Designing a nanobody against a Streptomyces acyl carrier protein

Target, acyl carrier protein from Streptomyces: MTTVLDRVTQILVSHLGVDEGQVTPDTGFKELGMDSLDLVEIIIRFEEEFASEADSGDEFEITDDQARKITTVDDAVTYLKSRGIQDR

Starting nanobody, numbered sequentially like the target: QVQLVESGGGLVQAGGSLRLSCAASGFDSTVWRMEWYRQAPGKEREGVASIDYFGHGTRYADSVKGRFTISRDNAKNTVYLQMNSLKPEDTAVYYCNVRVVDDDFNFGPYWGQGTQVTVSA

Here is the predicted structure of the unmutated complex.
Amino acid sequence: MTTVLDRVTQILVSHLGVDEGQVTPDTGFKELGMDSLDLVEIIIRFEEEFASEADSGDEFEITDDQARKITTVDDAVTYLKSRGIQDR
Amino acid sequence: QVQLVESGGGLVQAGGSLRLSCAASGFDSTVWRMEWYRQAPGKEREGVASIDYFGHGTRYADSVKGRFTISRDNAKNTVYLQMNSLKPEDTAVYYCNVRVVDDDFNFGPYWGQGTQVTVSA
């Protein structure tokens, strides 16, 4: 079973090179040491990873307003689920 | 200070082509998206094309798919819109929109002044 949390966690681990143990739902993106480039790359990676599962279909996009609200791992998971993306 | 310099607009016959450019400078933020919008007289501004930081994620309005191509040159912080098979209904002011984020995770769009595209029958 692969959850949205697991998939978000693996994107963060892979991109930032952090330990999985550093990534919890309450973990902040700034707490992980992300700068603006990291954030851009992570958000675009989320768009790519989840596009086929989102309610909007292949035109899934995370807007500025939505990205601004995603400050923790759980914020990302909650937002993605709100777009129809489900745990597997 | 952020500056956007748009160019490439003009008057062209239907069926013709134009290439718009928008060069962005004067910022120390990450440019995560570059977009083109247009506004025809008496109509609301509409999105035309969008491209992400990596150049992979492109999106187009249905009315321009297959005719317009967005691209970007990250070394120059420049976005392009190649407009082929132009129609009179493409007549509008075309606006460059650059979306940035800084290291404090503040987001802000910047808009160009617009460039007129007129397509004659």

All structures and binding effects here come from computation, not measurement.

Q: The starting nanobody is the current lead. What follows from changing its tyrosine 53 to glutamine, phenylalanine 54 to histidine, arginine 99 to lysine and phenylalanine 107 to leucine?

A: Predicted binding is greatly reduced, with no reliable pose. The lead's Tyr53 lies against target Leu37 and Val40, and its Phe54 against target Glu41 and Ile44. More polar replacements may suit this largely hydrophobic patch poorly.

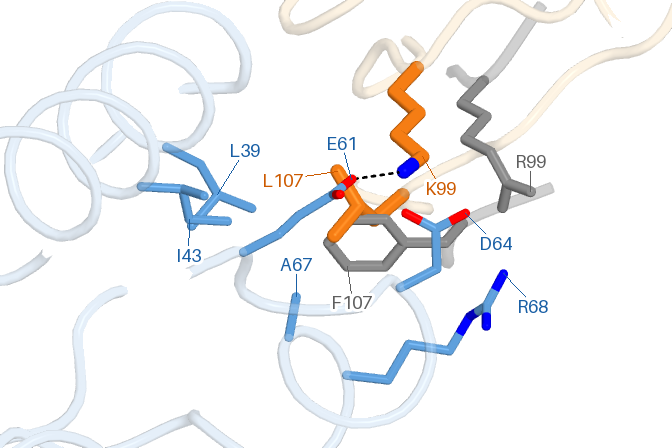
Leu107 and Lys99 near target Leu39, Asp64 and Arg68, with old side chains gray, new ones orange and target residues blue. Each close-up shows one of several predicted models, with close polar atoms joined by dashes; a bond that most other predictions lack is treated as absent in the text.

Q: What about phenylalanine 54 to leucine, valine 101 to isoleucine, phenylalanine 105 to leucine and phenylalanine 107 to tyrosine?

A: This is a far poorer predicted binder, its placement uncertain. In the lead's CDR3 loop, Phe105 and Phe107 both touch target Leu39, so even conservative substitutions may spoil a close fit.

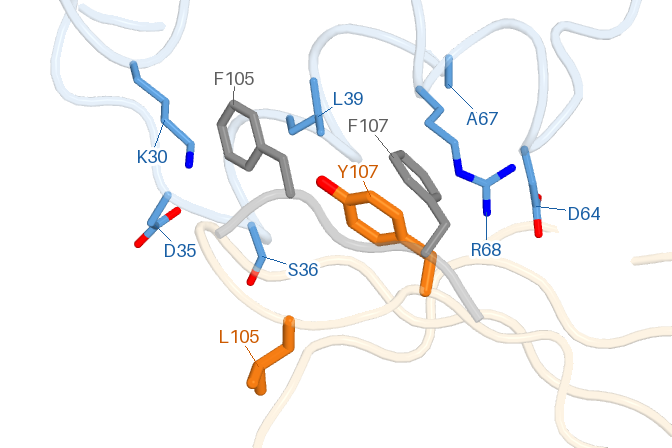
Leu105 and Tyr107, overlaid on the lead's pose, near target Lys30, Leu39 and Arg68.

Q: How does phenylalanine 54 to leucine fare with arginine 99 to aspartate?

A: The pair is expected to hurt badly, and yields no dependable pose. The lead's Arg99 forms a salt bridge with target Asp64, which an aspartate would probably repel.

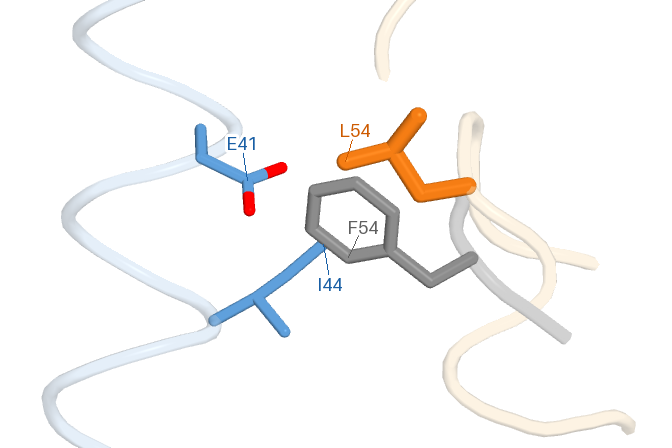
Leu54 with target Glu41 and Ile44.

Q: What do aspartate 103 to valine and phenylalanine 105 to lysine do?

A: Predicted binding falls sharply, leaving the pose unresolved. Valine cannot make the side-chain hydrogen bonding that Asp103 offers target Ser36, and lysine puts a charge where Phe105 meets target Lys30, Met34 and Leu39.

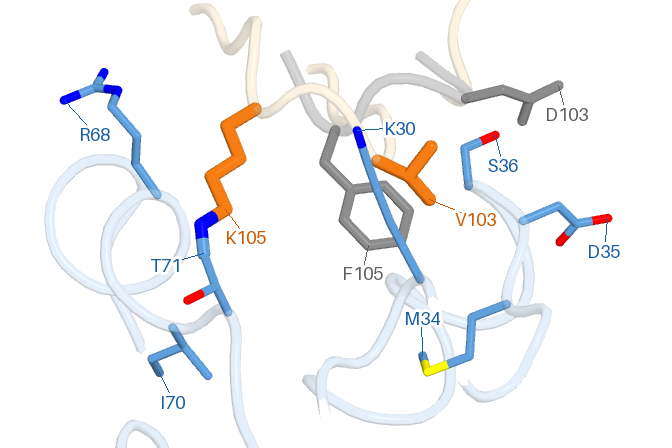
Lys105 and Val103 near target Lys30, Asp35 and Ser36.

Q: What comes of tyrosine 53 to arginine, phenylalanine 54 to tryptophan, arginine 99 to phenylalanine and phenylalanine 107 to arginine?

A: The result is a much poorer predicted binder with no trustworthy pose. Losing the salt bridge to target Asp64 and placing a positive charge near target Arg68 could both contribute.

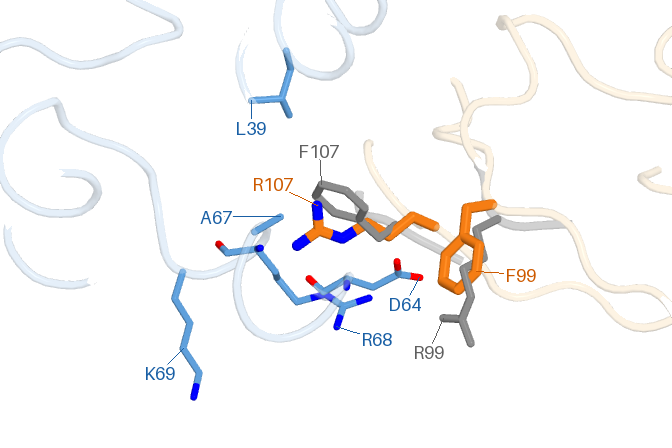
Arg107 and Phe99, overlaid on the lead's pose, near target Asp64 and Arg68.

Q: How do phenylalanine 107 to aspartate and glycine 108 to tryptophan compare?

A: Predicted binding is far weaker, and the complex cannot be modelled reliably. Aspartate probably cannot replace a ring resting on target Leu39, Asp64, Ala67 and Arg68. The lead's Gly108 makes no lasting contact, but a bulky replacement might reshape the loop.

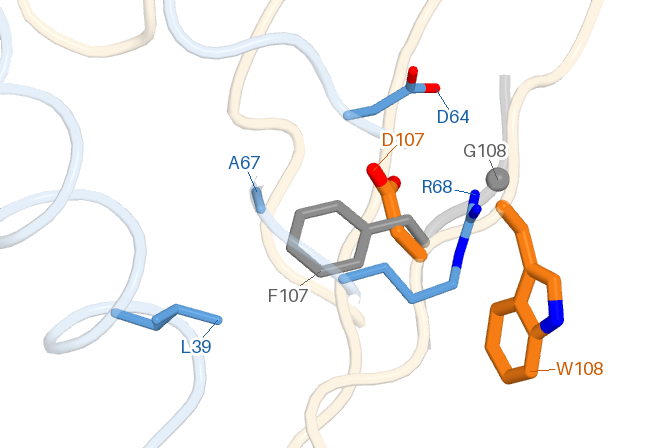
Asp107 and Trp108 with target Leu39, Asp64, Ala67 and Arg68.

Q: What if aspartate 102 to serine, aspartate 103 to serine, phenylalanine 105 to leucine and glycine 108 to serine are combined?

A: Predicted binding is reduced. Ser103 loses the hydrogen bonds to target Ser36, Leu105 no longer reaches target Met34, and the binder's Asp104 backbone releases target Lys30. New packing by the binder's Val101 apparently does not compensate.

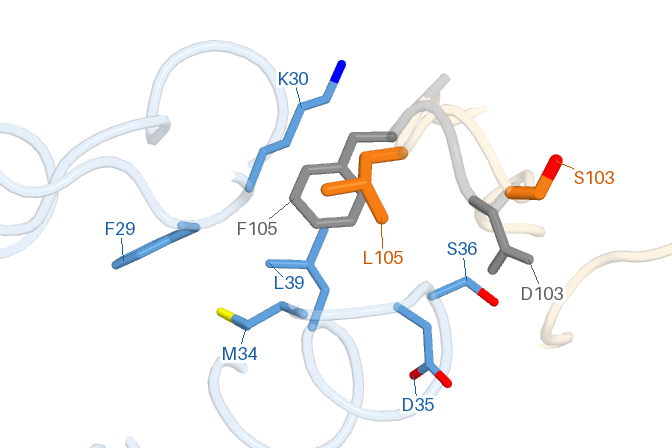
Leu105 and Ser103 near target Lys30, Met34, Ser36 and Leu39.

Q: What is the effect of phenylalanine 54 to threonine with phenylalanine 107 to methionine?

A: They are expected to hurt, and the pose is in doubt. Small threonine and flexible methionine may cover target Ile44 and Leu39 less well than flat rings do.

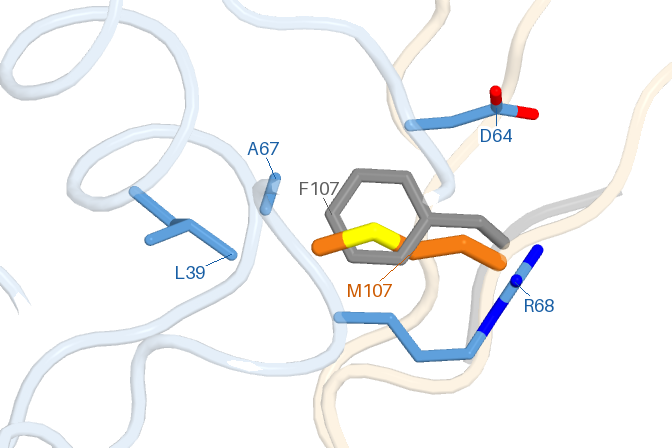
Met107 with target Leu39, Asp64, Ala67 and Arg68.

Q: What happens with threonine 30 to tryptophan, tyrosine 53 to leucine, phenylalanine 54 to glycine and phenylalanine 105 to glutamine?

A: Predicted binding drops steeply, with no settled pose. In CDR1, the lead's Thr30 hydrogen-bonds to target Ser36 and the Leu37 backbone. Tryptophan may crowd that spot, while the other substitutions strip away aromatic packing.

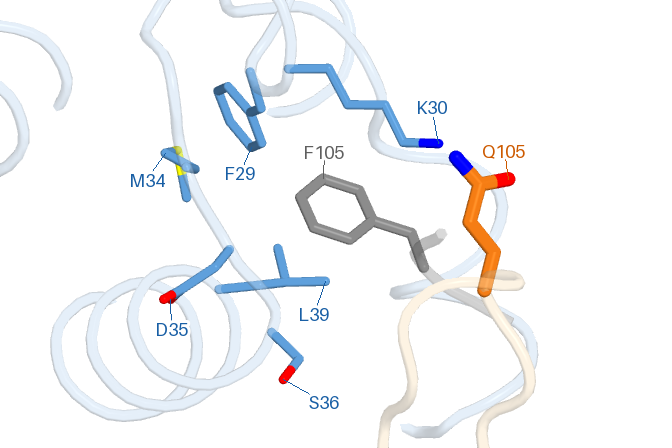
Gln105, overlaid on the lead's pose, near target Lys30, Met34 and Leu39.

Q: How do aspartate 52 to threonine and tyrosine 53 to lysine perform in CDR2?

A: This variant is a far poorer predicted binder and lacks a credible pose. Threonine removes a negative charge near target Glu48, but charged lysine may be a bad match for target Leu37 and Val40.

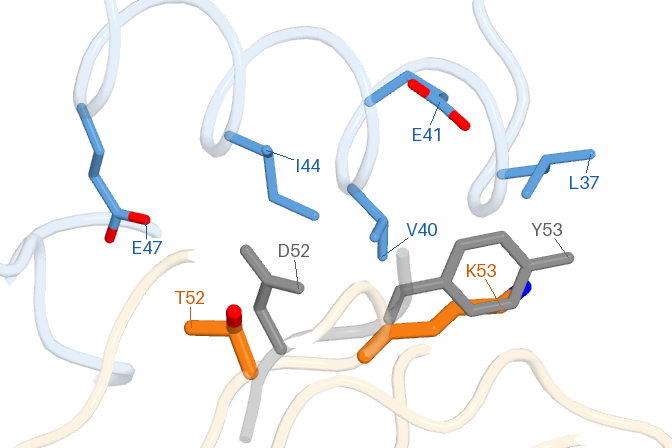
Lys53 and Thr52 near target Leu37, Val40 and Ile44.

Q: What about serine 29 to phenylalanine, aspartate 52 to asparagine, phenylalanine 54 to leucine and proline 109 to serine?

A: A large loss in predicted binding follows, and the placement is unreliable. The lead's Ser29 and Pro109 make no lasting target contact, so altered loop shape is one possible cause. Losing the ring beside target Ile44 is another.

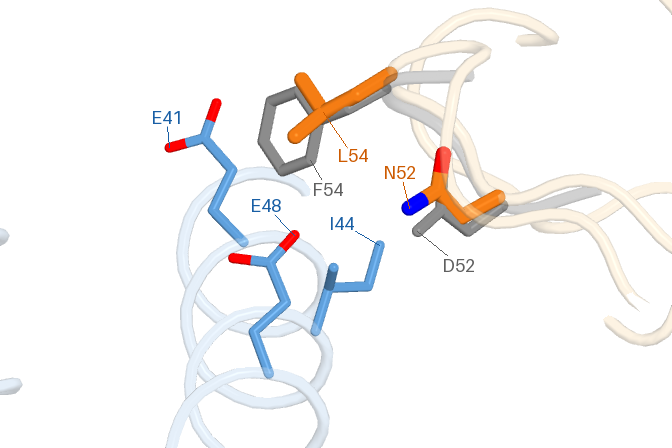
Asn52 and Leu54, overlaid on the lead's pose, near target Glu41, Ile44 and Glu48.

Q: What do arginine 99 to histidine and glycine 108 to aspartate bring?

A: Predicted binding is improved, and this design becomes the current lead. His99 still sits against target Asp64, with a hydrogen bond replacing the salt bridge. Asp108 makes no steady contact, and the binder's Trp32 loses touch with target Ala67. These contacts do not explain the gain, and neither substitution can be credited alone.

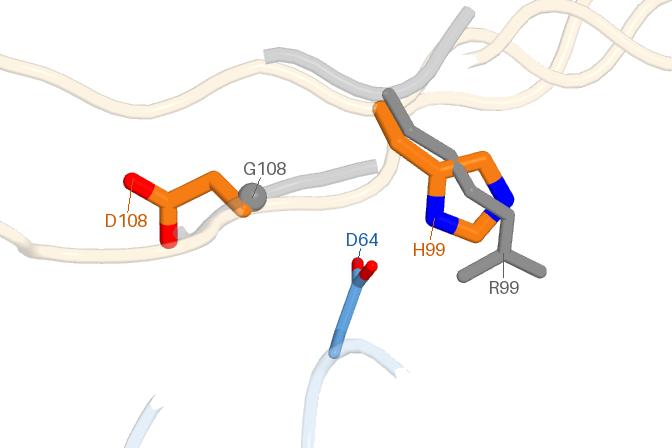
His99 and Asp108 with target Asp64.

Q: Building on that lead, what do valine 101 to tyrosine and phenylalanine 105 to tyrosine do?

A: They are expected to hurt greatly, and no convincing pose emerges. Val101 only grazes target Ser36, Leu39 and Val40, yet there may be no room for a ring. Tyr105 also adds a hydroxyl at a site lined by target Phe29, Met34 and Leu39.

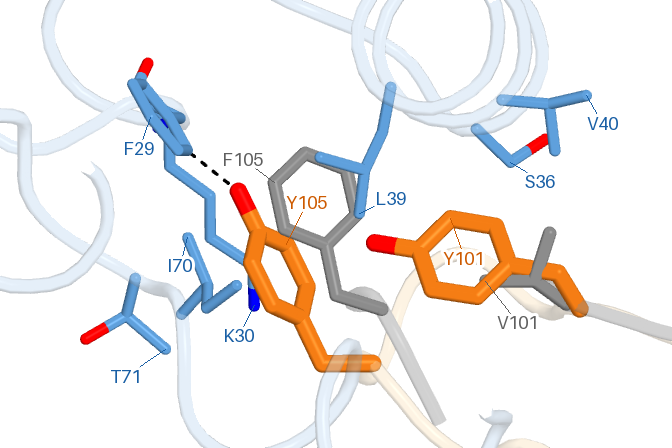
Tyr105 and Tyr101 near target Phe29, Ser36, Leu39 and Val40.

Q: How does phenylalanine 54 to proline fare alongside phenylalanine 105 to glutamine?

A: The pair gives a poorer predicted binder. Pro54 lets go of target Glu41 and Ile44. Gln105 keeps target Leu39 and hydrogen-bonds to the target's Ile70 backbone, but gives up the rest of the ring's packing. That loss seems to outweigh the new polar contacts, including a salt bridge from binder Asp104 to target Lys30.

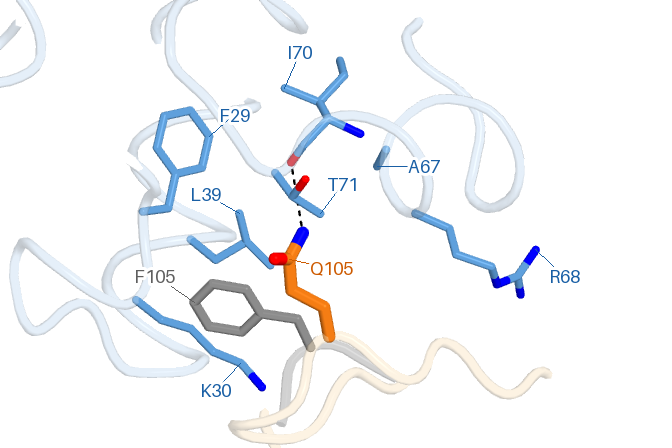
Gln105 near target Phe29, Leu39 and Ile70.

Q: What results from threonine 30 to glutamate, tyrosine 53 to isoleucine, aspartate 102 to phenylalanine and aspartate 104 to asparagine?

A: Predicted binding is reduced. Glu30 touches target Leu37 but lacks threonine's hydrogen bonds, Ile53 makes no steady contact, and Asn104 merely brushes target Lys30. The binder's Trp32 also trades target Ile43 and Asp64 for Ile44. The lost hydrogen bonds are a plausible cause.

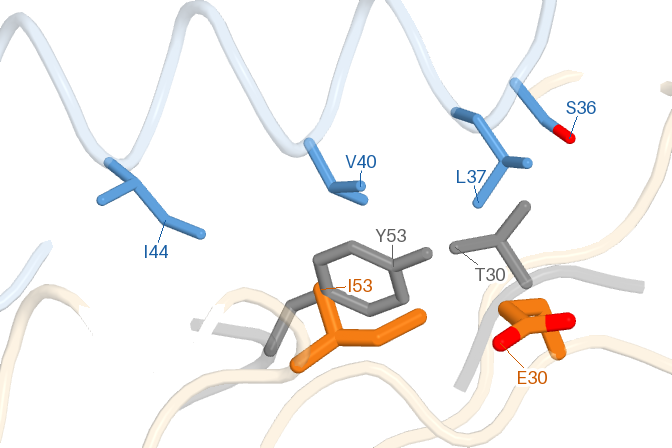
Glu30 and Ile53 near target Ser36, Leu37 and Val40.

Q: What follows from aspartate 28 to threonine, aspartate 52 to asparagine, tyrosine 53 to tryptophan and valine 100 to threonine?

A: This is a far better predicted binder and becomes the current lead. Asn52 stays against target Ile44 and adds a hydrogen bond to target Glu47, and a neutral amide plausibly suits this acidic surface. Trp53 makes no steady contact, but the binder's Phe54 takes over target Leu37 and Val40, while its Thr30 loses some contacts. Thr28 and Thr100 have no lasting target partners. Asn52 also appeared in an earlier, poorer variant, so the credit belongs to the combination.

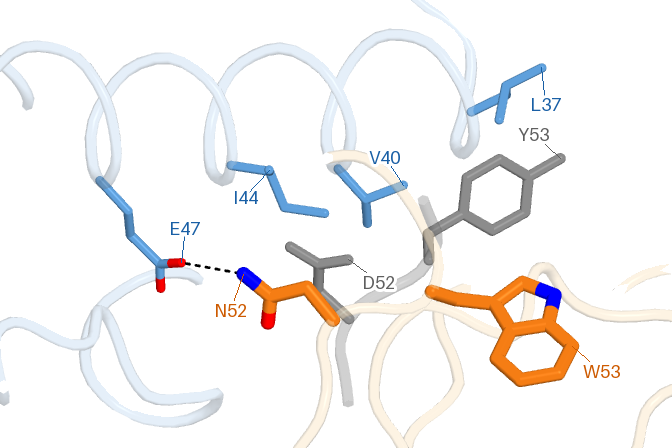
Asn52 and Trp53 near target Leu37, Val40, Ile44 and Glu47.

The best design overall carries Thr28, Asn52, Trp53, His99, Thr100 and Asp108. It is a far better predicted binder than the start, with a confidently modelled interface.

Its sequence: QVQLVESGGGLVQAGGSLRLSCAASGFTSTVWRMEWYRQAPGKEREGVASINWFGHGTRYADSVKGRFTISRDNAKNTVYLQMNSLKPEDTAVYYCNVHTVDDDFNFDPYWGQGTQVTVSA

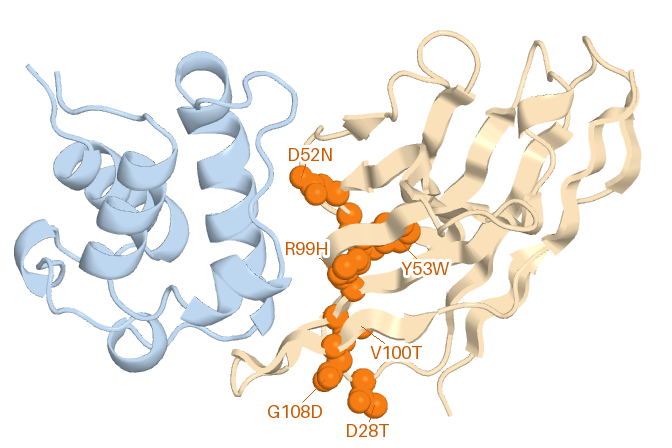
The final complex, with the target pale blue, the nanobody pale orange and side chains that differ from the start as orange spheres.

The predictions favor aromatic side chains on this target's hydrophobic surface: binder Trp32 and Phe54 over target Leu37, Val40, Ile43 and Ile44, and binder Phe105 and Phe107 around target Leu39. Every variant replacing one of these phenylalanines is a poorer predicted binder, although none is replaced alone.

Around that core, the predictions favor short hydrogen-bonding side chains, with binder Thr30 and Asp103 at target Ser36, Asn52 at target Glu47 and His99 at target Asp64. Positive charges suit the target's acidic edge, where binder Arg33 and Arg59 pair with target Glu47 and Glu61, and binder Lys65 with target Glu59. They argue against shrinking those phenylalanines or making them polar, adding bulk at binder positions 30 or 101, and placing a positive charge at 53 or a negative one at 99.